Side-chain changes in a nanobody designed against an HNH endonuclease

The target is an HNH endonuclease from Chlorobiaceae, possibly a single domain of it: MAYYRVGDPIVYHKPKSSTSPGPRAKDIYPLANGEHYHYVVDKFWKVTSVNNDGTIEVVTRTGKKHKLPVNDPNISKAHPLKQFLNRKRFPN

The starting binder is a nanobody (VHH): QVQLVETGGGLVQAGGSLRLSCAASGNILSSFNNGWYRQAPGKQRELVAAIFTNGNTHYADSVQGRFTISRDNAKNAVYLQMNSLTPEDTAVYFCNAWPPGFSPFSERGMYWGQGTQVTVSS

In silico complex, binder last:
């Protein structure tokens, strides 16, 4: 069971599908039904609330907010080195 | 982008049946493998059933012969028929989608639903 505190930096491993993956896309896989690709983009978010219903709230670099279950398999905690290397990608 | 929504959970007596549905937004399920997973309180999420893009299926030993996964590409939906339910099947059930060539046990980059509760009373 994962435990979070307000202010915790997280990495969200966001699945995407599009015709033109951007430069930050990883794990790019061509889909069978056209010229679409599946890929993953790492998003760097910060916990703003830990709720009693088993969810957390996070904020993106651009200020958007999301509510996530604490057991979402796409969440990982940012290791200290990853935090440092990506420090400009986190919200202030 | 792709969102997955599970329905069909609920309370059922032991020996009963339920059918779970997983509806996707966006017309991409036919390009993905799909799975049903479950997580009971205090336990890790486990794969219950998978249906691959080629139509082959896989089941956990604990559900083999009782559960059936199916997919309807025209409706962009995946189903889990659960028969002969026991209290040990009580869990939150999640559907997912992942691309061919990736492990169903990867913890990252898959599309996940938010889950539907199944409770089996004795």
């Amino acid at each position: 069971m994962a435990y979070y505190r307000v202010g915790d930096p997280i990495v969200y491993h966001k699945p995407k599908s599009s015709t033109s993956p951007g430069p930050r896309a990883k794990d790019i896989y061509p889909l069978a039904n056209g010229e679409h690709y599946h890929y993953v983009v790492d998003k760097f978010w910060k916990v703003t609330s830990v709720n009693n219903d088993g969810t957390i709230e996070v904020v993106t670099r651009t200020g958007k907010k999301h509510k996530l279950p604490v057991n979402d398999p796409n969440i990982s905690k940012a290791h200290p080195l990853k935090q440092f290397l990506n420090r400009k990608r986190f919200p202030n | 982008q792709v969102q997955l929504v599970e329905t069909g959970g609920g309370l059922v007596q032991a020996g009963g049946s339920l059918r779970l549905s997983c509806a996707a937004s966006g017309n991409i399920l036919s390009s993905f493998n799909n799975g049903w997973y479950r997580q009971a309180p205090g336990k890790q999420r486990e794969l219950v059933a998978a249906i691959f893009t080629n139509g082959n299926t896989h089941y956990a030993d604990s559900v083999q012969g009782r559960f059936t996964i199916s997919r309807d590409n025209a409706k962009n939906a995946v189903y889990l028929q659960m028969n002969s339910l026991t209290p040990e099947d009580t869990a939150v059930y999640f559907c997912n989608a992942w691309p061919p060539g990736f492990s169903p046990f990867s913890e990252r980059g898959m599309y996940w639903g938010q889950g539907t509760q199944v409770t089996v009373s004795s």

The site spans strands bearing target His13, Pro15, Lys16, Ser17 and His38, and loops around Tyr29, Leu31 and Pro73. The nanobody meets it mainly through CDR3, along with CDR1 and the framework. Numbering is sequential along each chain rather than by antibody convention. All structures and binding effects here are a model's plausible estimates, and none is measured.

Candidate 1. S31Q + G109A is predicted to weaken binding greatly relative to the starting design. Binder Ser31 (CDR1) originally rests against target Leu31, while the backbone of Gly109 (CDR3) hydrogen-bonds to target His38 and Asn74. The variant has no reliable docked position. Even a methyl group might crowd that backbone, but the two swaps cannot be separated.

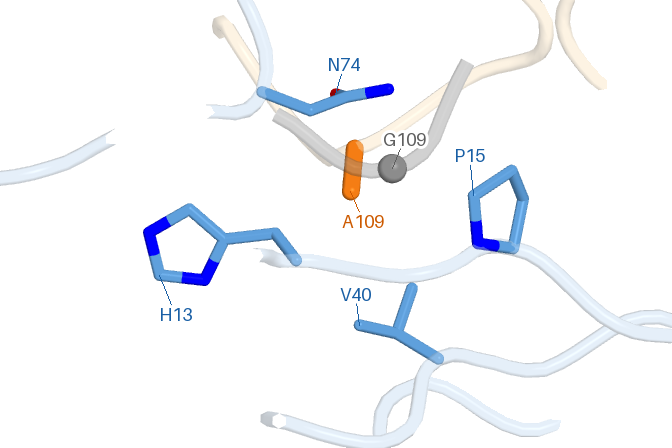
G109A near target His13, Pro15, Val40 and Asn74, with the old side chain gray, the new one orange and target residues blue. The close-ups each come from a single predicted structure, whose polar contacts are dashed; only those that persist from model to model count as bonds in the text.

Candidate 2. With P100L, predicted affinity falls sharply. In the starting design, Pro100 of CDR3 lies against target Tyr29; with leucine, the model cannot place the binder confidently. Leucine is also hydrophobic, so the likely loss is the proline ring's compact shape or its restraint on the loop.

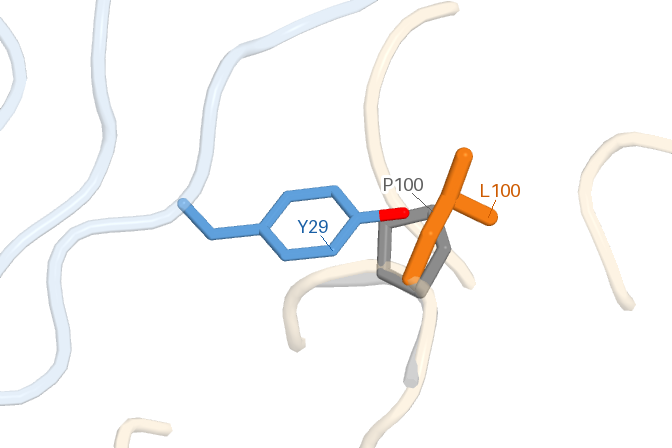
P100L, overlaid on the earlier design's pose, beside target Tyr29.

Candidate 3. F32Y + P100W is predicted to bind far worse. Binder Phe32 (CDR1) normally touches target Leu31 and His38, and Pro100 meets Tyr29, but the variant has no dependable binding geometry. Losing the proline may be explanation enough, which leaves the added hydroxyl at position 32 unjudged.

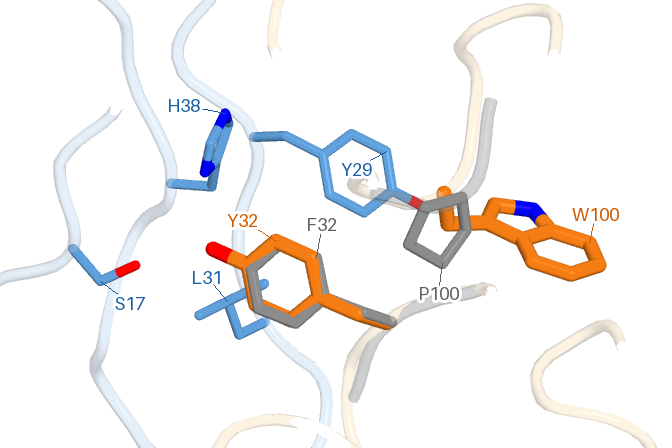
P100W and F32Y, overlaid on the earlier pose, with target Ser17, Tyr29, Leu31 and His38.

Candidate 4. For G109K + Y111D, the predicted effect is strongly negative. The starting Tyr111 (CDR3) sits against target Pro15, Lys16 and His38, and hydrogen-bonds to Ser17 and the Lys16 backbone. Aspartate lacks that broad ring, and lysine adds bulk and charge where Gly109 approaches the target. Either could explain why no convincing complex emerges.

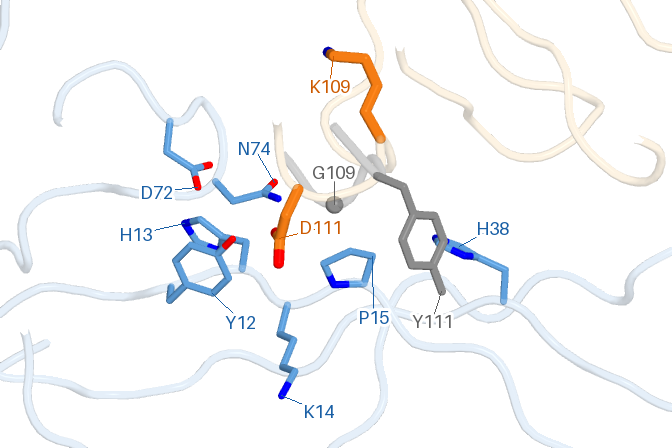
Y111D and G109K, overlaid on the earlier pose, near target His13, Pro15, His38 and Asn74.

Candidate 5. F102K + M110T is predicted to diminish binding severely. Both positions are in CDR3, where Phe102 leans on target Asp27 and Tyr29 and the Met110 backbone hydrogen-bonds to target Asn74. Lysine could in principle pair with Asp27, but the variant's placement is too uncertain to show this or to implicate either swap.

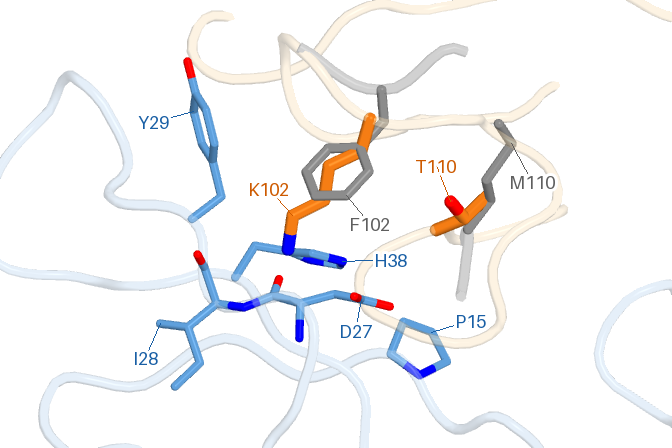
F102K and M110T, overlaid on the earlier pose, with target Pro15, Asp27, Tyr29 and His38.

Candidate 6. M110Y is predicted to strengthen binding. Binder Tyr110 makes the same backbone hydrogen bond to target Asn74 as methionine, so its contacts do not explain the gain. The ring may help support CDR3 in this setting. The swap is kept, and this design becomes the current lead.

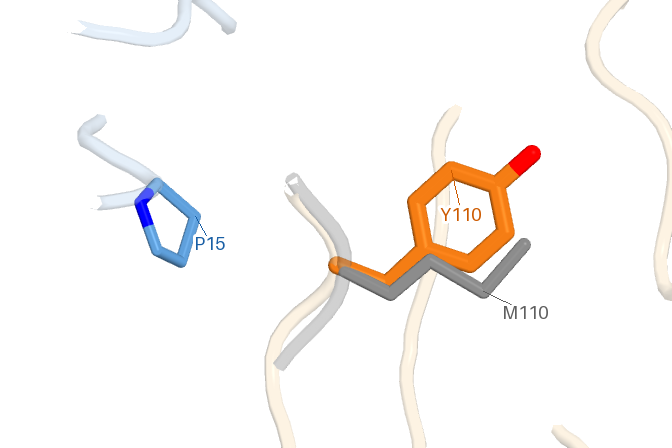
M110Y beside target Pro15.

Candidate 7. F102R leaves predicted affinity about level with the current lead. Arginine only grazes target Asp27 and Tyr29, where phenylalanine makes firm contact, and framework Gln39 stops resting on target Asn71. The aromatic ring appears dispensable, and a positive charge near Asp27 brings no evident benefit. The swap is not kept.

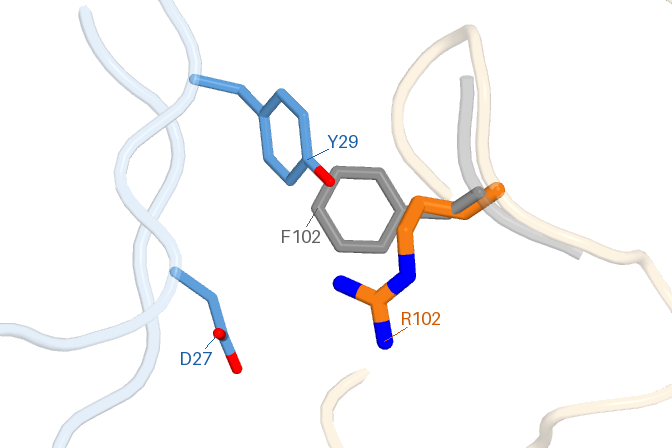
F102R with target Asp27 and Tyr29.

Candidate 8. With Y110T, the nanobody is predicted to bind worse. The backbone bond to target Asn74 survives while other contacts shift: binder Arg45 gains a hydrogen bond to Asn71, and Phe102 and Gly109 engage His38, but Gln39 loses its packing against Asn71 and Pro99 leaves Tyr29. A short, β-branched residue may support the loop less well than tyrosine.

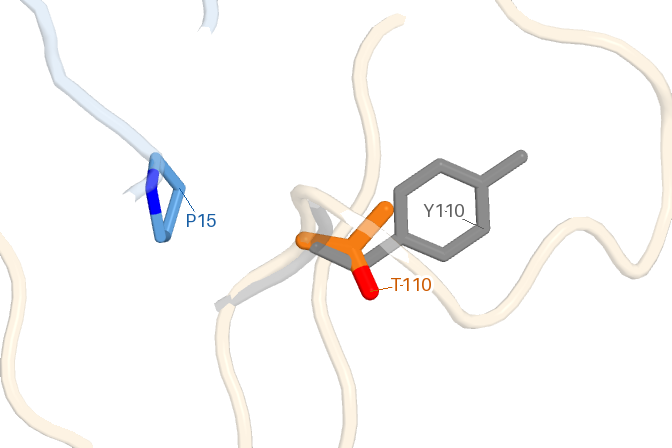
Y110T beside target Pro15.

Candidate 9. Predicted affinity falls with F102T. Threonine holds no lasting contact with the target, giving up Asp27 and Tyr29. Binder Gly109 gains a backbone bond to target His38, but Tyr111 loses its bond to the Lys16 backbone and Gln39 its packing against Asn71. Disengaging from Tyr29 may contribute to the decline.

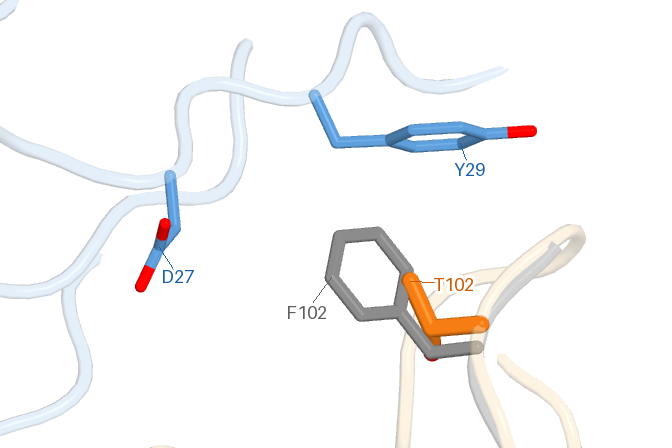
F102T with target Asp27 and Tyr29.

Candidate 10. S31W + E107L is predicted to boost binding. Binder Trp31 keeps serine's contact with target Leu31 and extends to Asn33 and His36. In CDR3, Leu107 lies against target Pro73 as glutamate did, and Gly109 regains its backbone bond to His38. Broader loop coverage and a nonpolar partner for proline are both plausible benefits. Both swaps join M110Y in the current lead.

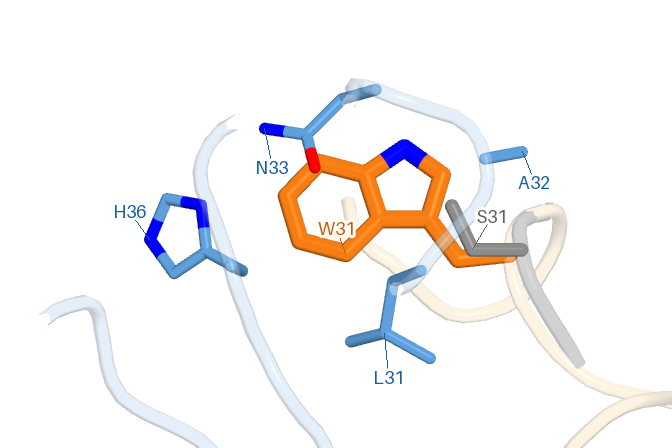
S31W with target Leu31, Ala32, Asn33 and His36.

Candidate 11. The predicted effect of W31T is negative. Threonine still touches target Leu31 and Asn33 but no longer reaches His36. Binder Leu107 also leaves Pro73, and Gly109 loses its bond to His38. Because only position 31 changes, this suggests that the large ring itself contributes, and tryptophan stays.

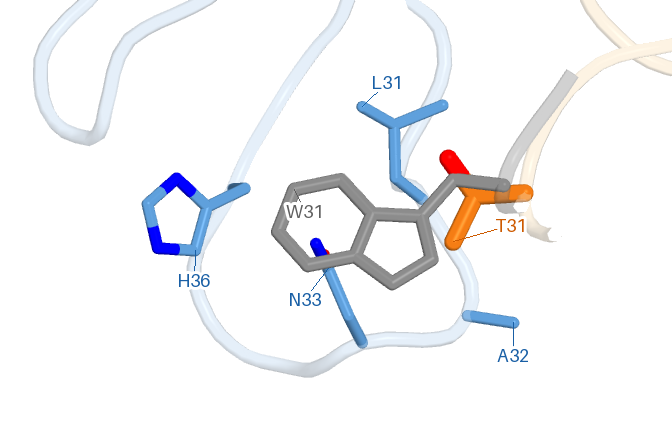
W31T with target Leu31, Ala32, Asn33 and His36.

Candidate 12. Y110M makes little difference to predicted binding. The backbone bond to target Asn74 persists, while binder Phe102 loses contact with Asp27. Tyrosine's earlier advantage is not apparent here, so it may depend on the surrounding sequence. The current lead keeps Tyr110.

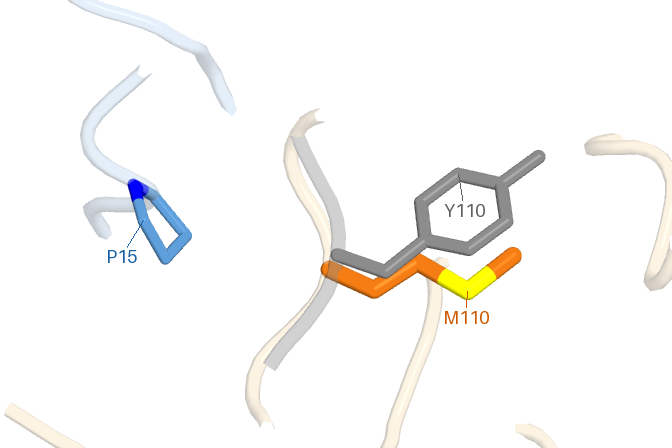
Y110M beside target Pro15.

Candidate 13. L107P + G109Q is predicted to weaken binding drastically. In the current lead, Leu107 touches target Pro73 and Gly109 bonds to His38 and Asn74, whereas the variant has no trustworthy bound arrangement. Proline restricts the backbone and glutamine removes glycine's freedom, so either may distort CDR3.

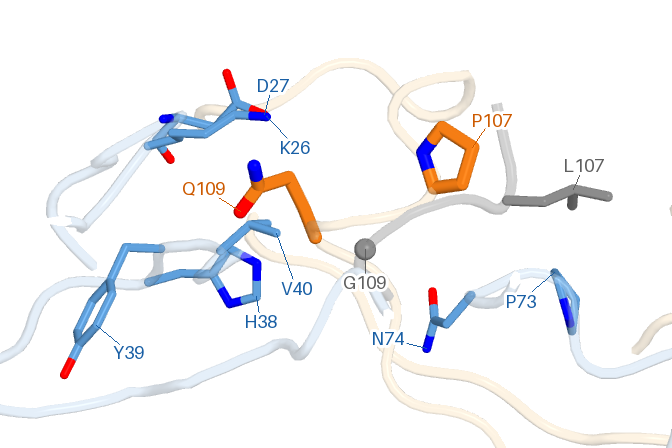
G109Q and L107P, overlaid on the earlier pose, near target His38, Val40, Pro73 and Asn74.

Candidate 14. W31Y is predicted to bind about as well as the current lead. Tyrosine covers target Leu31 and Ala32 in place of Leu31, Asn33 and His36, and binder Gly109 loses its bond to His38. Alongside the threonine result, this suggests that a broad aromatic face matters more than reaching His36. Trp31 is retained.

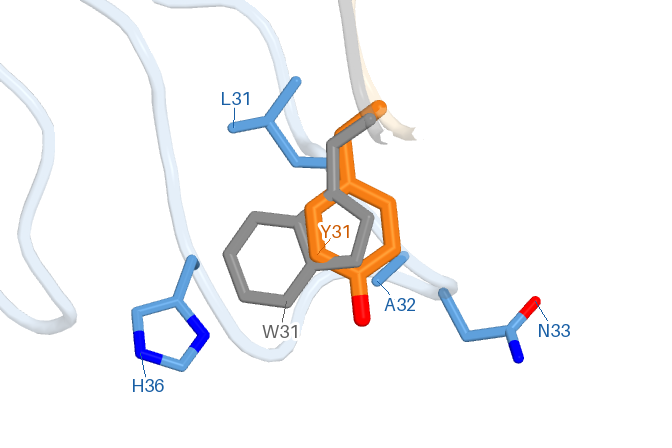
W31Y with target Leu31, Ala32, Asn33 and His36.

Candidate 15. With P99F + Y111I, predicted affinity falls steeply. Binder Pro99 (CDR3) ordinarily meets target His38, and Tyr111 spans Pro15, Lys16 and His38 while bonding to Ser17. The variant cannot be docked with confidence. Phenylalanine removes a backbone restraint, and isoleucine has neither ring nor hydroxyl, so either could be responsible.

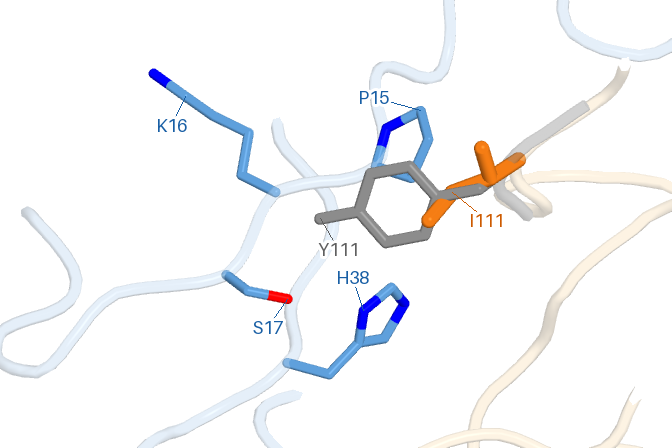
Y111I with target Pro15, Lys16, Ser17 and His38.

Candidate 16. Predicted affinity rises with F102A. Alanine keeps contact with target Tyr29 but releases Asp27, and binder Leu107 leaves Pro73. A methyl group may fit Tyr29 neatly, yet size alone cannot explain the gain, since threonine fares worse than phenylalanine and arginine about equally. The swap enters the current lead.

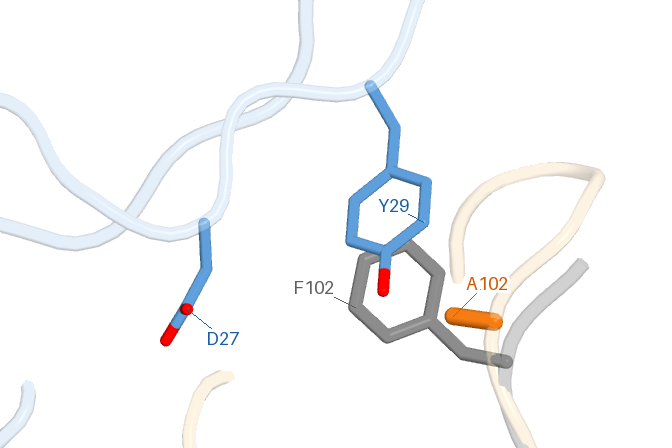
F102A with target Asp27 and Tyr29.

Candidate 17. For R108G, the predicted effect is roughly neutral. Arginine at this CDR3 position lies against target His13, while glycine only brushes Pro73 and Asn74. The His13 contact therefore seems to add little, or glycine's flexibility offsets its loss. Arg108 remains.

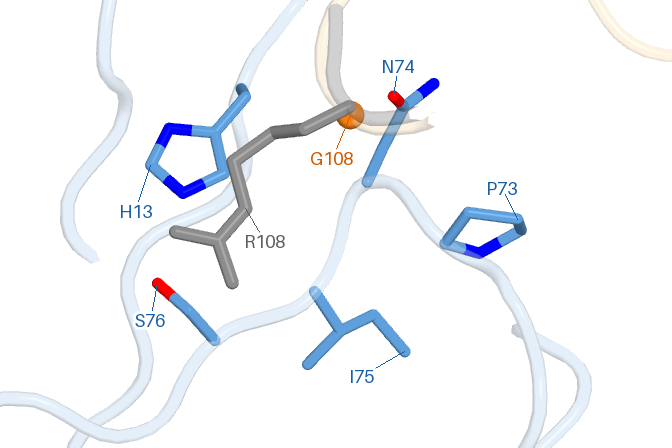
R108G with target His13, Pro73, Asn74, Ile75 and Ser76.

Candidate 18. Y111W leaves predicted binding essentially unchanged. Tryptophan preserves the contacts with target Pro15, Lys16 and His38, but hydrogen-bonds to His38 instead of Ser17; binder Gln39 also loses its packing against Asn71. An aromatic surface appears more important here than a particular hydrogen-bond partner. The swap is not adopted.

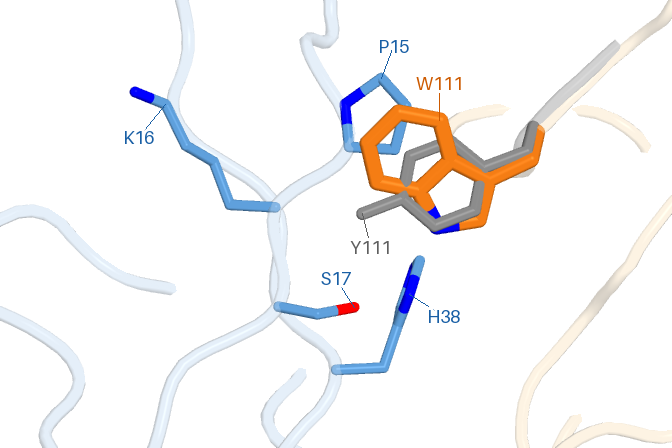
Y111W with target Pro15, Lys16, Ser17 and His38.

The best design is candidate 16, which carries S31W + F102A + E107L + M110Y. It is predicted to bind far better than the starting nanobody, with a confidently modelled interface.

Its sequence is: QVQLVETGGGLVQAGGSLRLSCAASGNILSWFNNGWYRQAPGKQRELVAAIFTNGNTHYADSVQGRFTISRDNAKNAVYLQMNSLTPEDTAVYFCNAWPPGASPFSLRGYYWGQGTQVTVSS

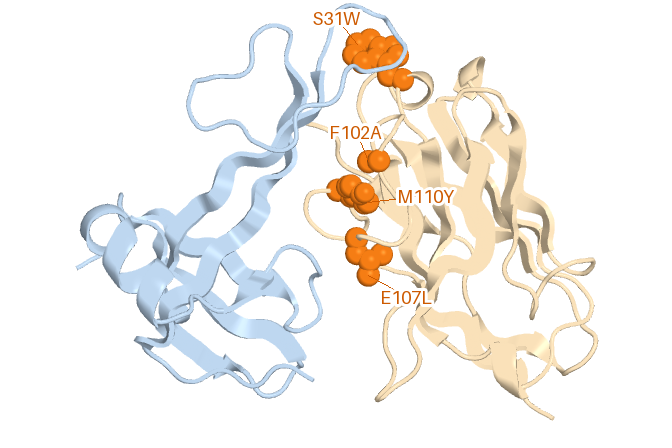
The final complex, with the target pale blue, the binder pale orange and the side chains that differ from the start as orange spheres.

The predictions favor a binder with aromatic residues on two patches: tryptophan or tyrosine at position 31 over the target's Leu31 loop, and tyrosine or tryptophan at 111 against target Pro15, Lys16 and His38. Between them, binder Phe32, Pro99 and Pro100 cover the surface formed by target Tyr29, Leu31 and His38. Pro100 has the clearest case for preservation, since replacing it alone is predicted to be very costly. Alanine is preferred at 102, beside target Tyr29.

Binder positions 109 and 110 supply backbone hydrogen bonds to target Asn74, and 109 also to His38. Glycine is the safest choice at 109, although its replacements all come with a second swap, and tyrosine or methionine suits 110. Framework Gln39, Arg45 and Trp112 hold target Asn71 and Pro73 throughout the final interface's edge, but their alternatives are untested. Arg108 appears replaceable, and the separate value of Leu107 is unresolved. The predictions argue against threonine at 31, 102 or 110 and, more tentatively, against replacing Pro99 or removing the aromatic ring at 111.